The target was peptide methionine sulfoxide reductase MsrA, an enzyme that repairs oxidized methionine.

Target sequence: MKQATFAAGCFWGVEHAFRQVNGVTDVAVGYTGGTTPDPNYKDVCSSDTGHAEAALVSFDPDVISYEELLDVFWSVHDPSQLNRQGPDVGSQYRSAVFVHDEEQEKAALASKQRLEDKGLKIVTEITKADTFGRAEEYHQRYIEKNRR

The starting design was a 90-residue minibinder: EEVLERLTRLFEEIKEQGIDVDEEALKTLSEILEALIEEEPDARAPLREAIRALEYFLEEGTAESFEYLLMRADFLIRFINIEREERRRQ

It met the target through its third and fourth helices. On helix 3, A45 and P46 rested on target C45 and Y41, E49 hydrogen-bonded to target Y41 and Y93, and R52 and Y56 lay against the target loop around P87. On helix 4, Y68 and R72 engaged target D88, while M71, R72 and F75 gathered around target W12. Farther along, D74, R78, F79 and E83 reached target Y142, N146, Y41 and K42, respectively.

All structures, and all gains, losses and neutral effects, were computational estimates rather than measurements.

## Step 1: E49Y+E83N

Relative to the starting design, E49Y+E83N was predicted to strongly disfavor complex formation. No reliable pose emerged. Giving up E49's hydrogen bonds or E83's salt bridge to target K42 could have been responsible. The starting design remained the working design.

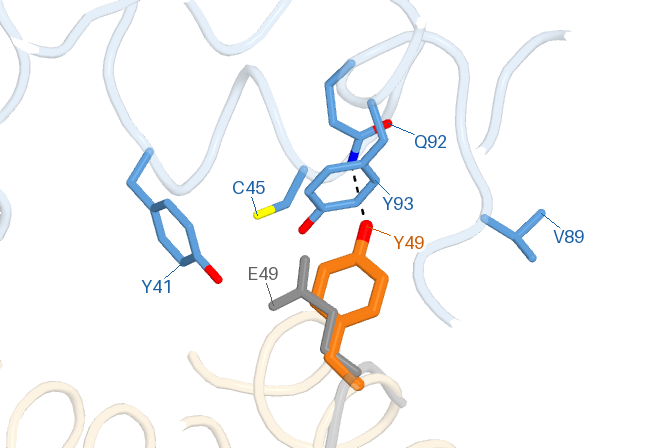
E49Y near target Y41 and Y93, with the old side chain gray, the new one orange and target residues blue. Dashes in these pictures mark polar contacts in a single prediction; the discussion ignores those that don't recur across predictions.

## Step 2: Y68W+M71F

For the binder carrying Y68W+M71F, modelled association was heavily disfavored relative to the working design. Y68 had hydrogen-bonded to target D88, and M71 had lain against target W12 and I143. The enlarged pair could not be placed with confidence, leaving the cause unclear.

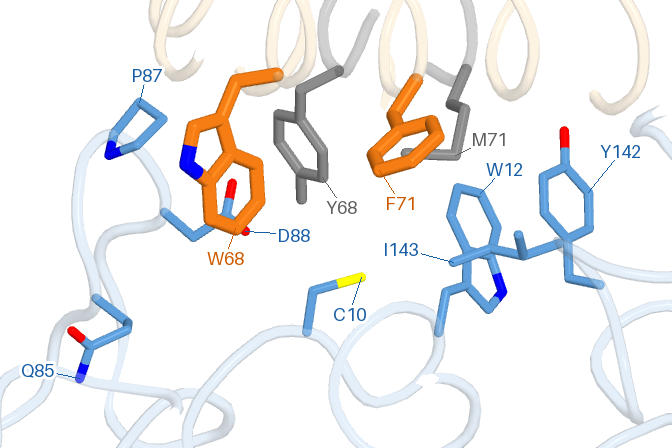
Y68W+M71F among target C10, W12, D88 and I143.

## Step 3: E49A+E83Q

The binder carrying E49A+E83Q underperformed the working design in predicted binding. Neither new residue held a steady contact. Alanine cannot hydrogen-bond to the target tyrosines, and neutral glutamine cannot form a salt bridge with target K42, so either loss may have mattered.

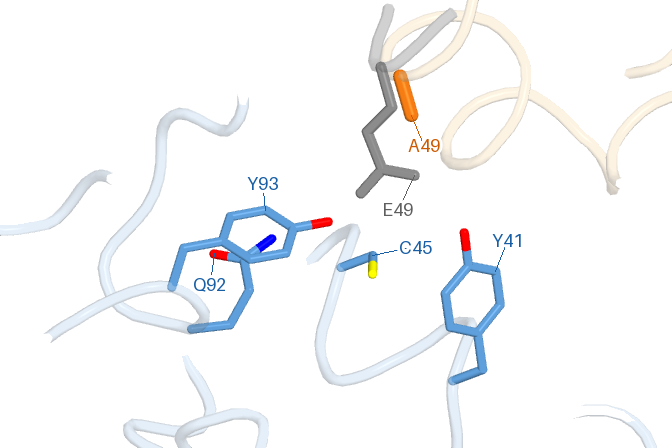
E49A near target Y41 and Y93.

## Step 4: M71I

Compared with the working design, M71I was computed to disfavor complex formation. Isoleucine kept target W12 but lost I143, and binder Y68 slipped off target C10. The shorter, branched side chain probably lacked methionine's reach.

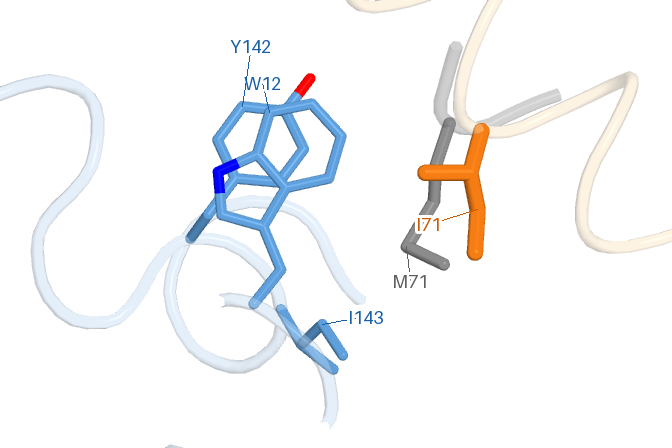
M71I beside target W12, Y142 and I143.

## Step 5: R72M+F75H

With R72M+F75H, predicted association fell far below that of the working design, and no dependable pose was found. Methionine could not reproduce R72's salt bridge to target D88 or hydrogen bond to Y93. Histidine put a smaller, more polar ring where F75 had nestled among target W12, Y41, Y138, H139 and Y142. Either could have been costly.

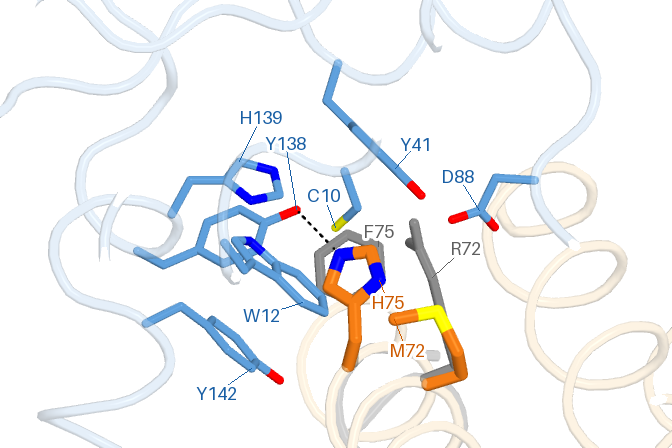
R72M+F75H near target W12, D88, Y138 and Y142.

## Step 6: F75G+F79L

The F75G+F79L binder badly underperformed the working design in modelled binding, and its placement was uncertain. Glycine removed the ring from the target's aromatic cluster and tends to destabilize helices, while leucine replaced the ring that had lain on target Y41. Their effects could not be separated.

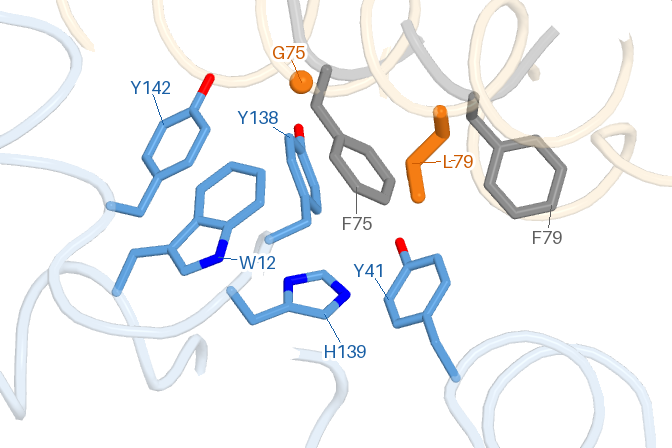
F75G+F79L near target W12, Y41, Y138 and Y142.

## Step 7: A53S+D74E

Against the working design, A53S+D74E was predicted to disfavor complex formation. A53 had grazed target P87, and serine made no lasting contact. D74's hydrogen bond to target Y142 gave way to a glutamate that only brushed Y142 and N146. Binder R52 also left target P87 but bonded to the V89 backbone, so no single cause stood out.

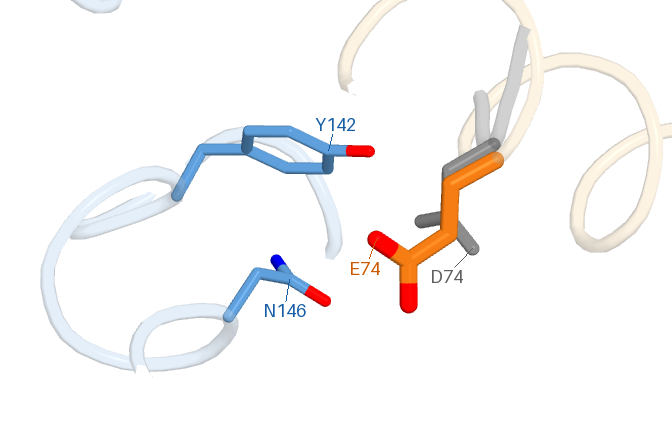
D74E beside target Y142 and N146.

## Step 8: M71F

For M71F alone, computed association was strongly disfavored relative to the working design. Yet phenylalanine kept target W12 and I143, added Y142 and N146, and made a backbone hydrogen bond with Y142. Binder R52 lost target V89, but the contacts hardly explained so large a drop.

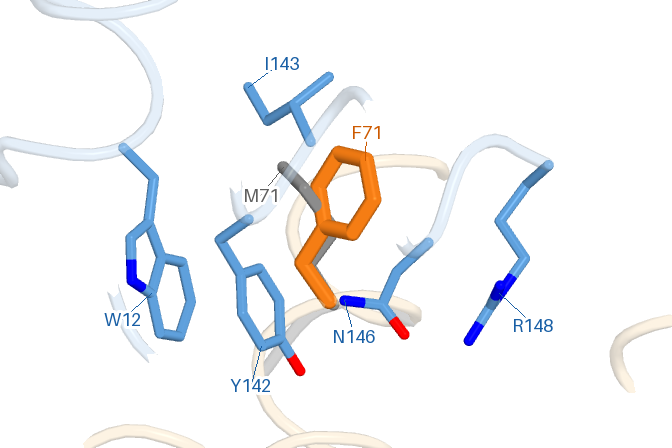
M71F among target W12, Y142, I143 and N146.

## Step 9: A45K+E49L

The A45K+E49L binder fell far short of the working design in predicted binding and had no trustworthy pose. Lysine put a long, charged chain where alanine had met target C45, and leucine could not hydrogen-bond to target Y41 and Y93. Crowding or lost polar pairing were both plausible.

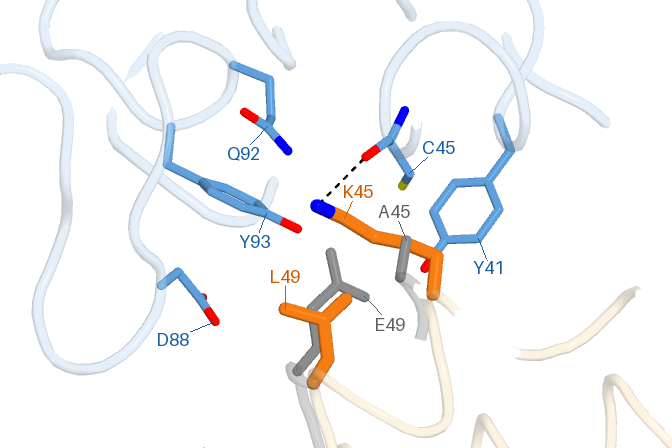
A45K+E49L near target Y41, C45 and Y93.

## Step 10: Y68W

Relative to the working design, Y68W was modelled to disfavor complex formation. Tryptophan still lay against target C10, P87 and D88, but the hydrogen bond to D88 disappeared, and binder R52 lost target P87. This suggested that the tyrosine hydroxyl was worth more than a larger ring.

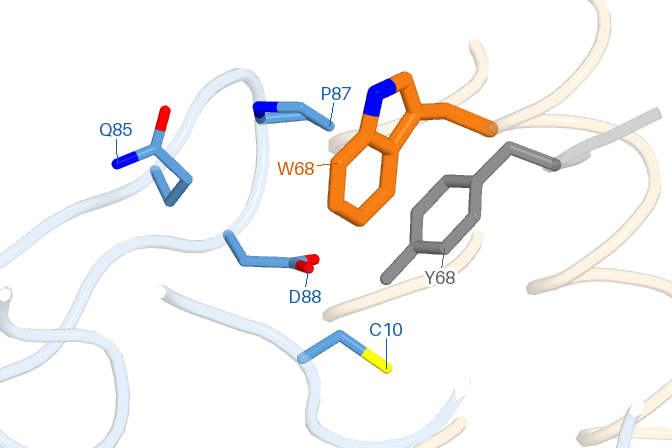
Y68W beside target C10, P87 and D88.

## Step 11: A45L+Y56F

With A45L+Y56F, predicted association was far less favorable than for the working design. Leucine added target S46 to C45, and phenylalanine added target G86 to P87, while binder R52 lost P87. A bulkier residue at 45 may have nudged helix 3, though the missing hydroxyl at 56 could also have mattered.

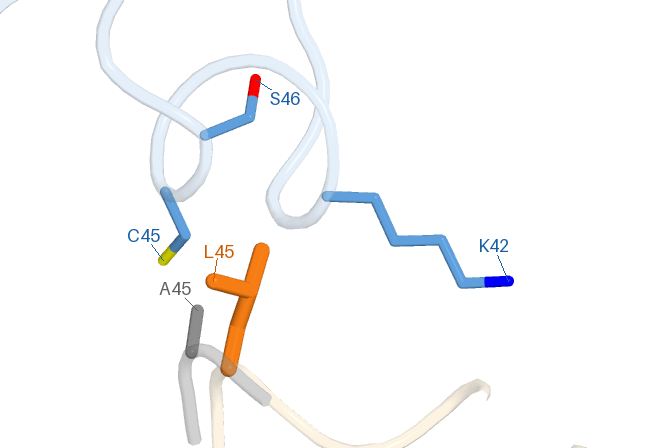
A45L near target K42, C45 and S46.

## Step 12: I82R

The binder carrying I82R outperformed the working design in predicted binding. Isoleucine had made no steady contact, whereas arginine lay against target Y138, probably helped by its length and a flat, charged tip suited to aromatic rings. Binder F79 gained target K42, as it had in several poorer variants, and D74 lost its hydrogen bond to target Y142. This variant became the working design.

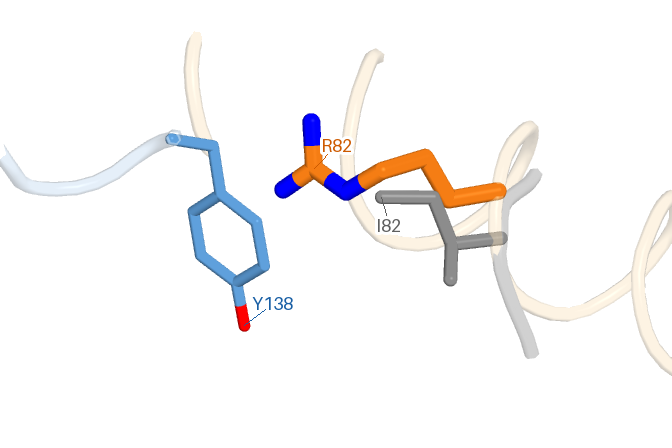
I82R beside target Y138.

## Step 13: R52W+R72F

Compared with the new working design, R52W+R72F was computed to strongly disfavor complex formation, with no convincing pose. R52 had lain along target P87 and V89 and bonded to the V89 backbone, while R72 had paired with target D88. Bulky, uncharged rings probably suited this acidic loop poorly.

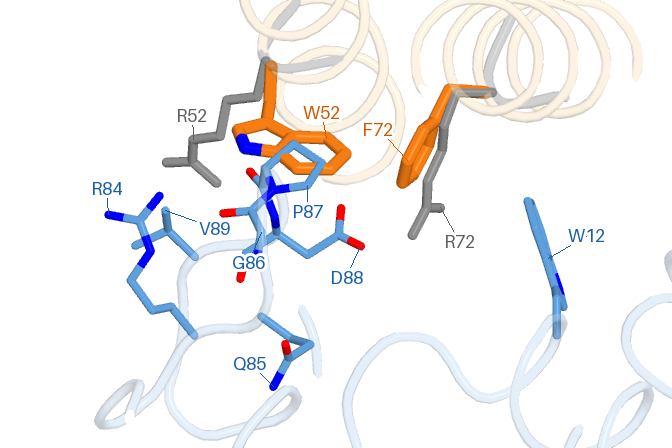
R52W+R72F laid onto the earlier design's pose, near target W12, P87, D88 and V89.

## Step 14: K15R+M71F

For the binder carrying K15R+M71F, predicted association was favored over the working design. M71 had by then touched only target I143. Phenylalanine reached target W12, Y142, I143, N146 and R147, with a backbone hydrogen bond to Y142. Binder E67 gained a salt bridge to target R147, and Y68 met target W12. On helix 1, K15 had skimmed target R148, and arginine sat close to that like charge.

M71F had fared very poorly in step 8, so its effect appeared to depend on context, here the presence of R82 and R15. Both substitutions were carried forward.

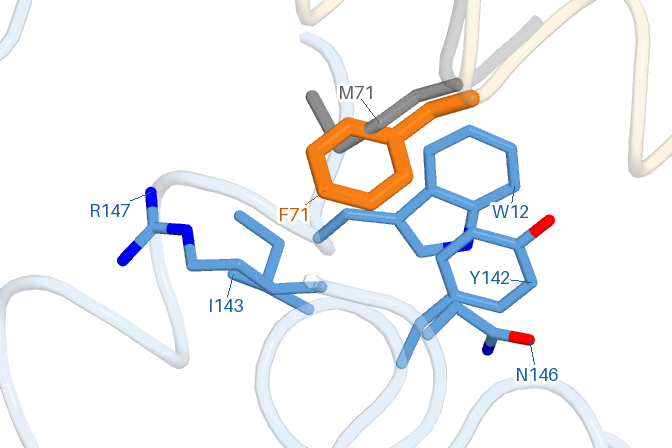
M71F among target W12, Y142, I143, N146 and R147.

## Step 15: R15Q

The R15Q binder roughly matched the working design in modelled binding. Glutamine rested against target R148 without the like-charge pairing, yet brought no clear gain. Arginine therefore seemed inessential here, though the working design kept it.

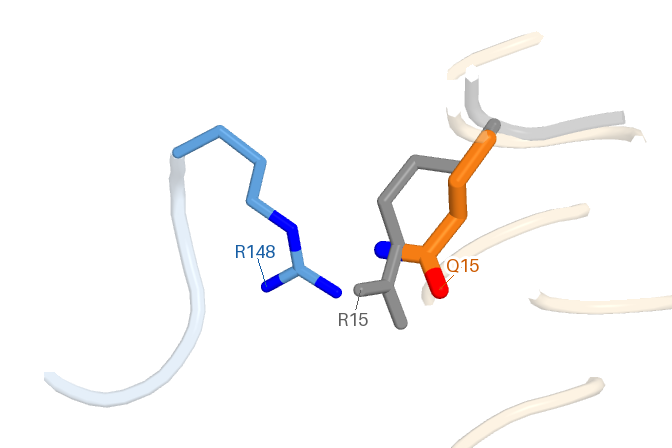
R15Q beside target R148.

## Step 16: F79M

Relative to the working design, F79M was predicted to strongly disfavor complex formation, and no reliable pose remained. Phenylalanine had lain against target Y41 and K42. Flexible methionine presumably could not replace that flat ring, consistent with the poor showing of the leucine-containing pair in step 6.

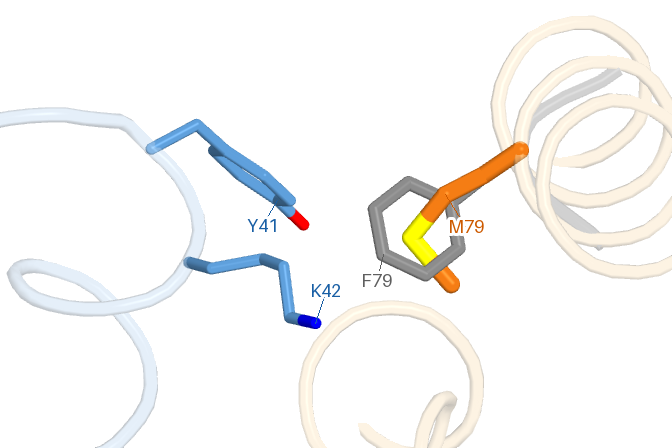
F79M laid onto the earlier design's pose, near target Y41 and K42.

## Step 17: Y56M+F75G

With Y56M+F75G, computed association was heavily disfavored relative to the working design, and the pose was uncertain. The pair removed the ring on target P87 and the ring in the target's aromatic cluster. Every variant lacking F75 had done very poorly, though each carried a second substitution.

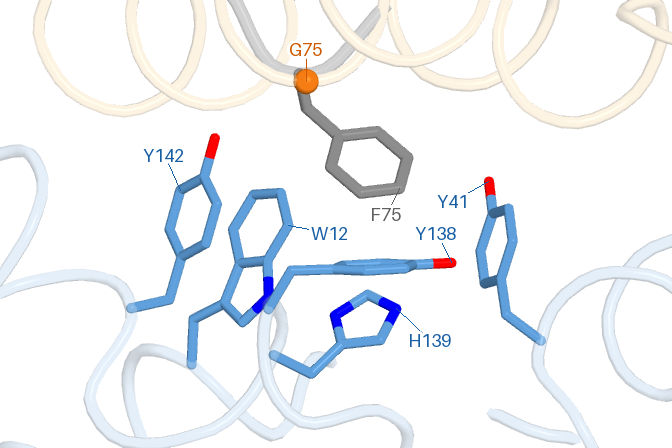
F75G laid onto the earlier design's pose, among target W12, Y41, Y138, H139 and Y142.

## The final design

The best design came from step 14 and carried K15R+M71F+I82R. It was predicted to bind far better than the start, with a confidently modelled interface.

Final sequence: EEVLERLTRLFEEIREQGIDVDEEALKTLSEILEALIEEEPDARAPLREAIRALEYFLEEGTAESFEYLLFRADFLIRFINREREERRRQ

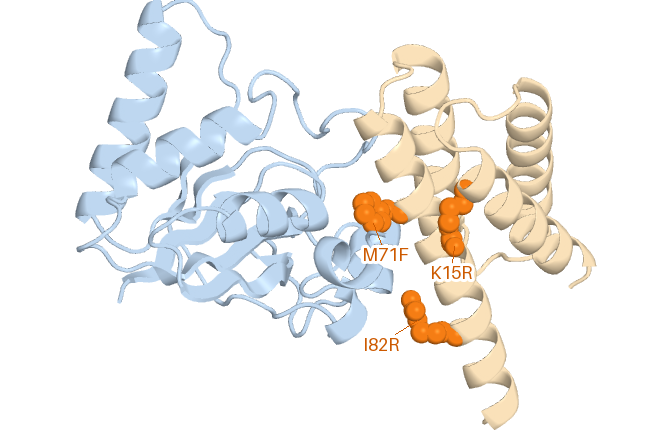
The final complex, with the target pale blue, the binder pale orange and side chains that differ from the start as orange spheres.

## What the target wants

The predictions favored an aromatic core on binder helix 4: F75 among target W12, Y41, Y138, H139 and Y142, F79 on target Y41 and K42, and tyrosine at 68 to hydrogen-bond with target D88. Arginine at 82 extended this surface to target Y138. Phenylalanine at 71 was favored only in the design that also carried R82 and R15, although glutamine served about equally at 15.

Around that core, the predictions favored keeping binder R72 for target D88, E49 for target Y41 and Y93, E83 for target K42, R52 and Y56 along the target's P87 loop, and a small residue at 45. These preferences rested on paired substitutions and were less certain.

The changes to avoid, by these predictions, were removing the rings at 75 or 79, placing tryptophan at 68 or isoleucine at 71, and trading charged partners for hydrophobic side chains. Extra contacts alone did not reliably improve predicted binding.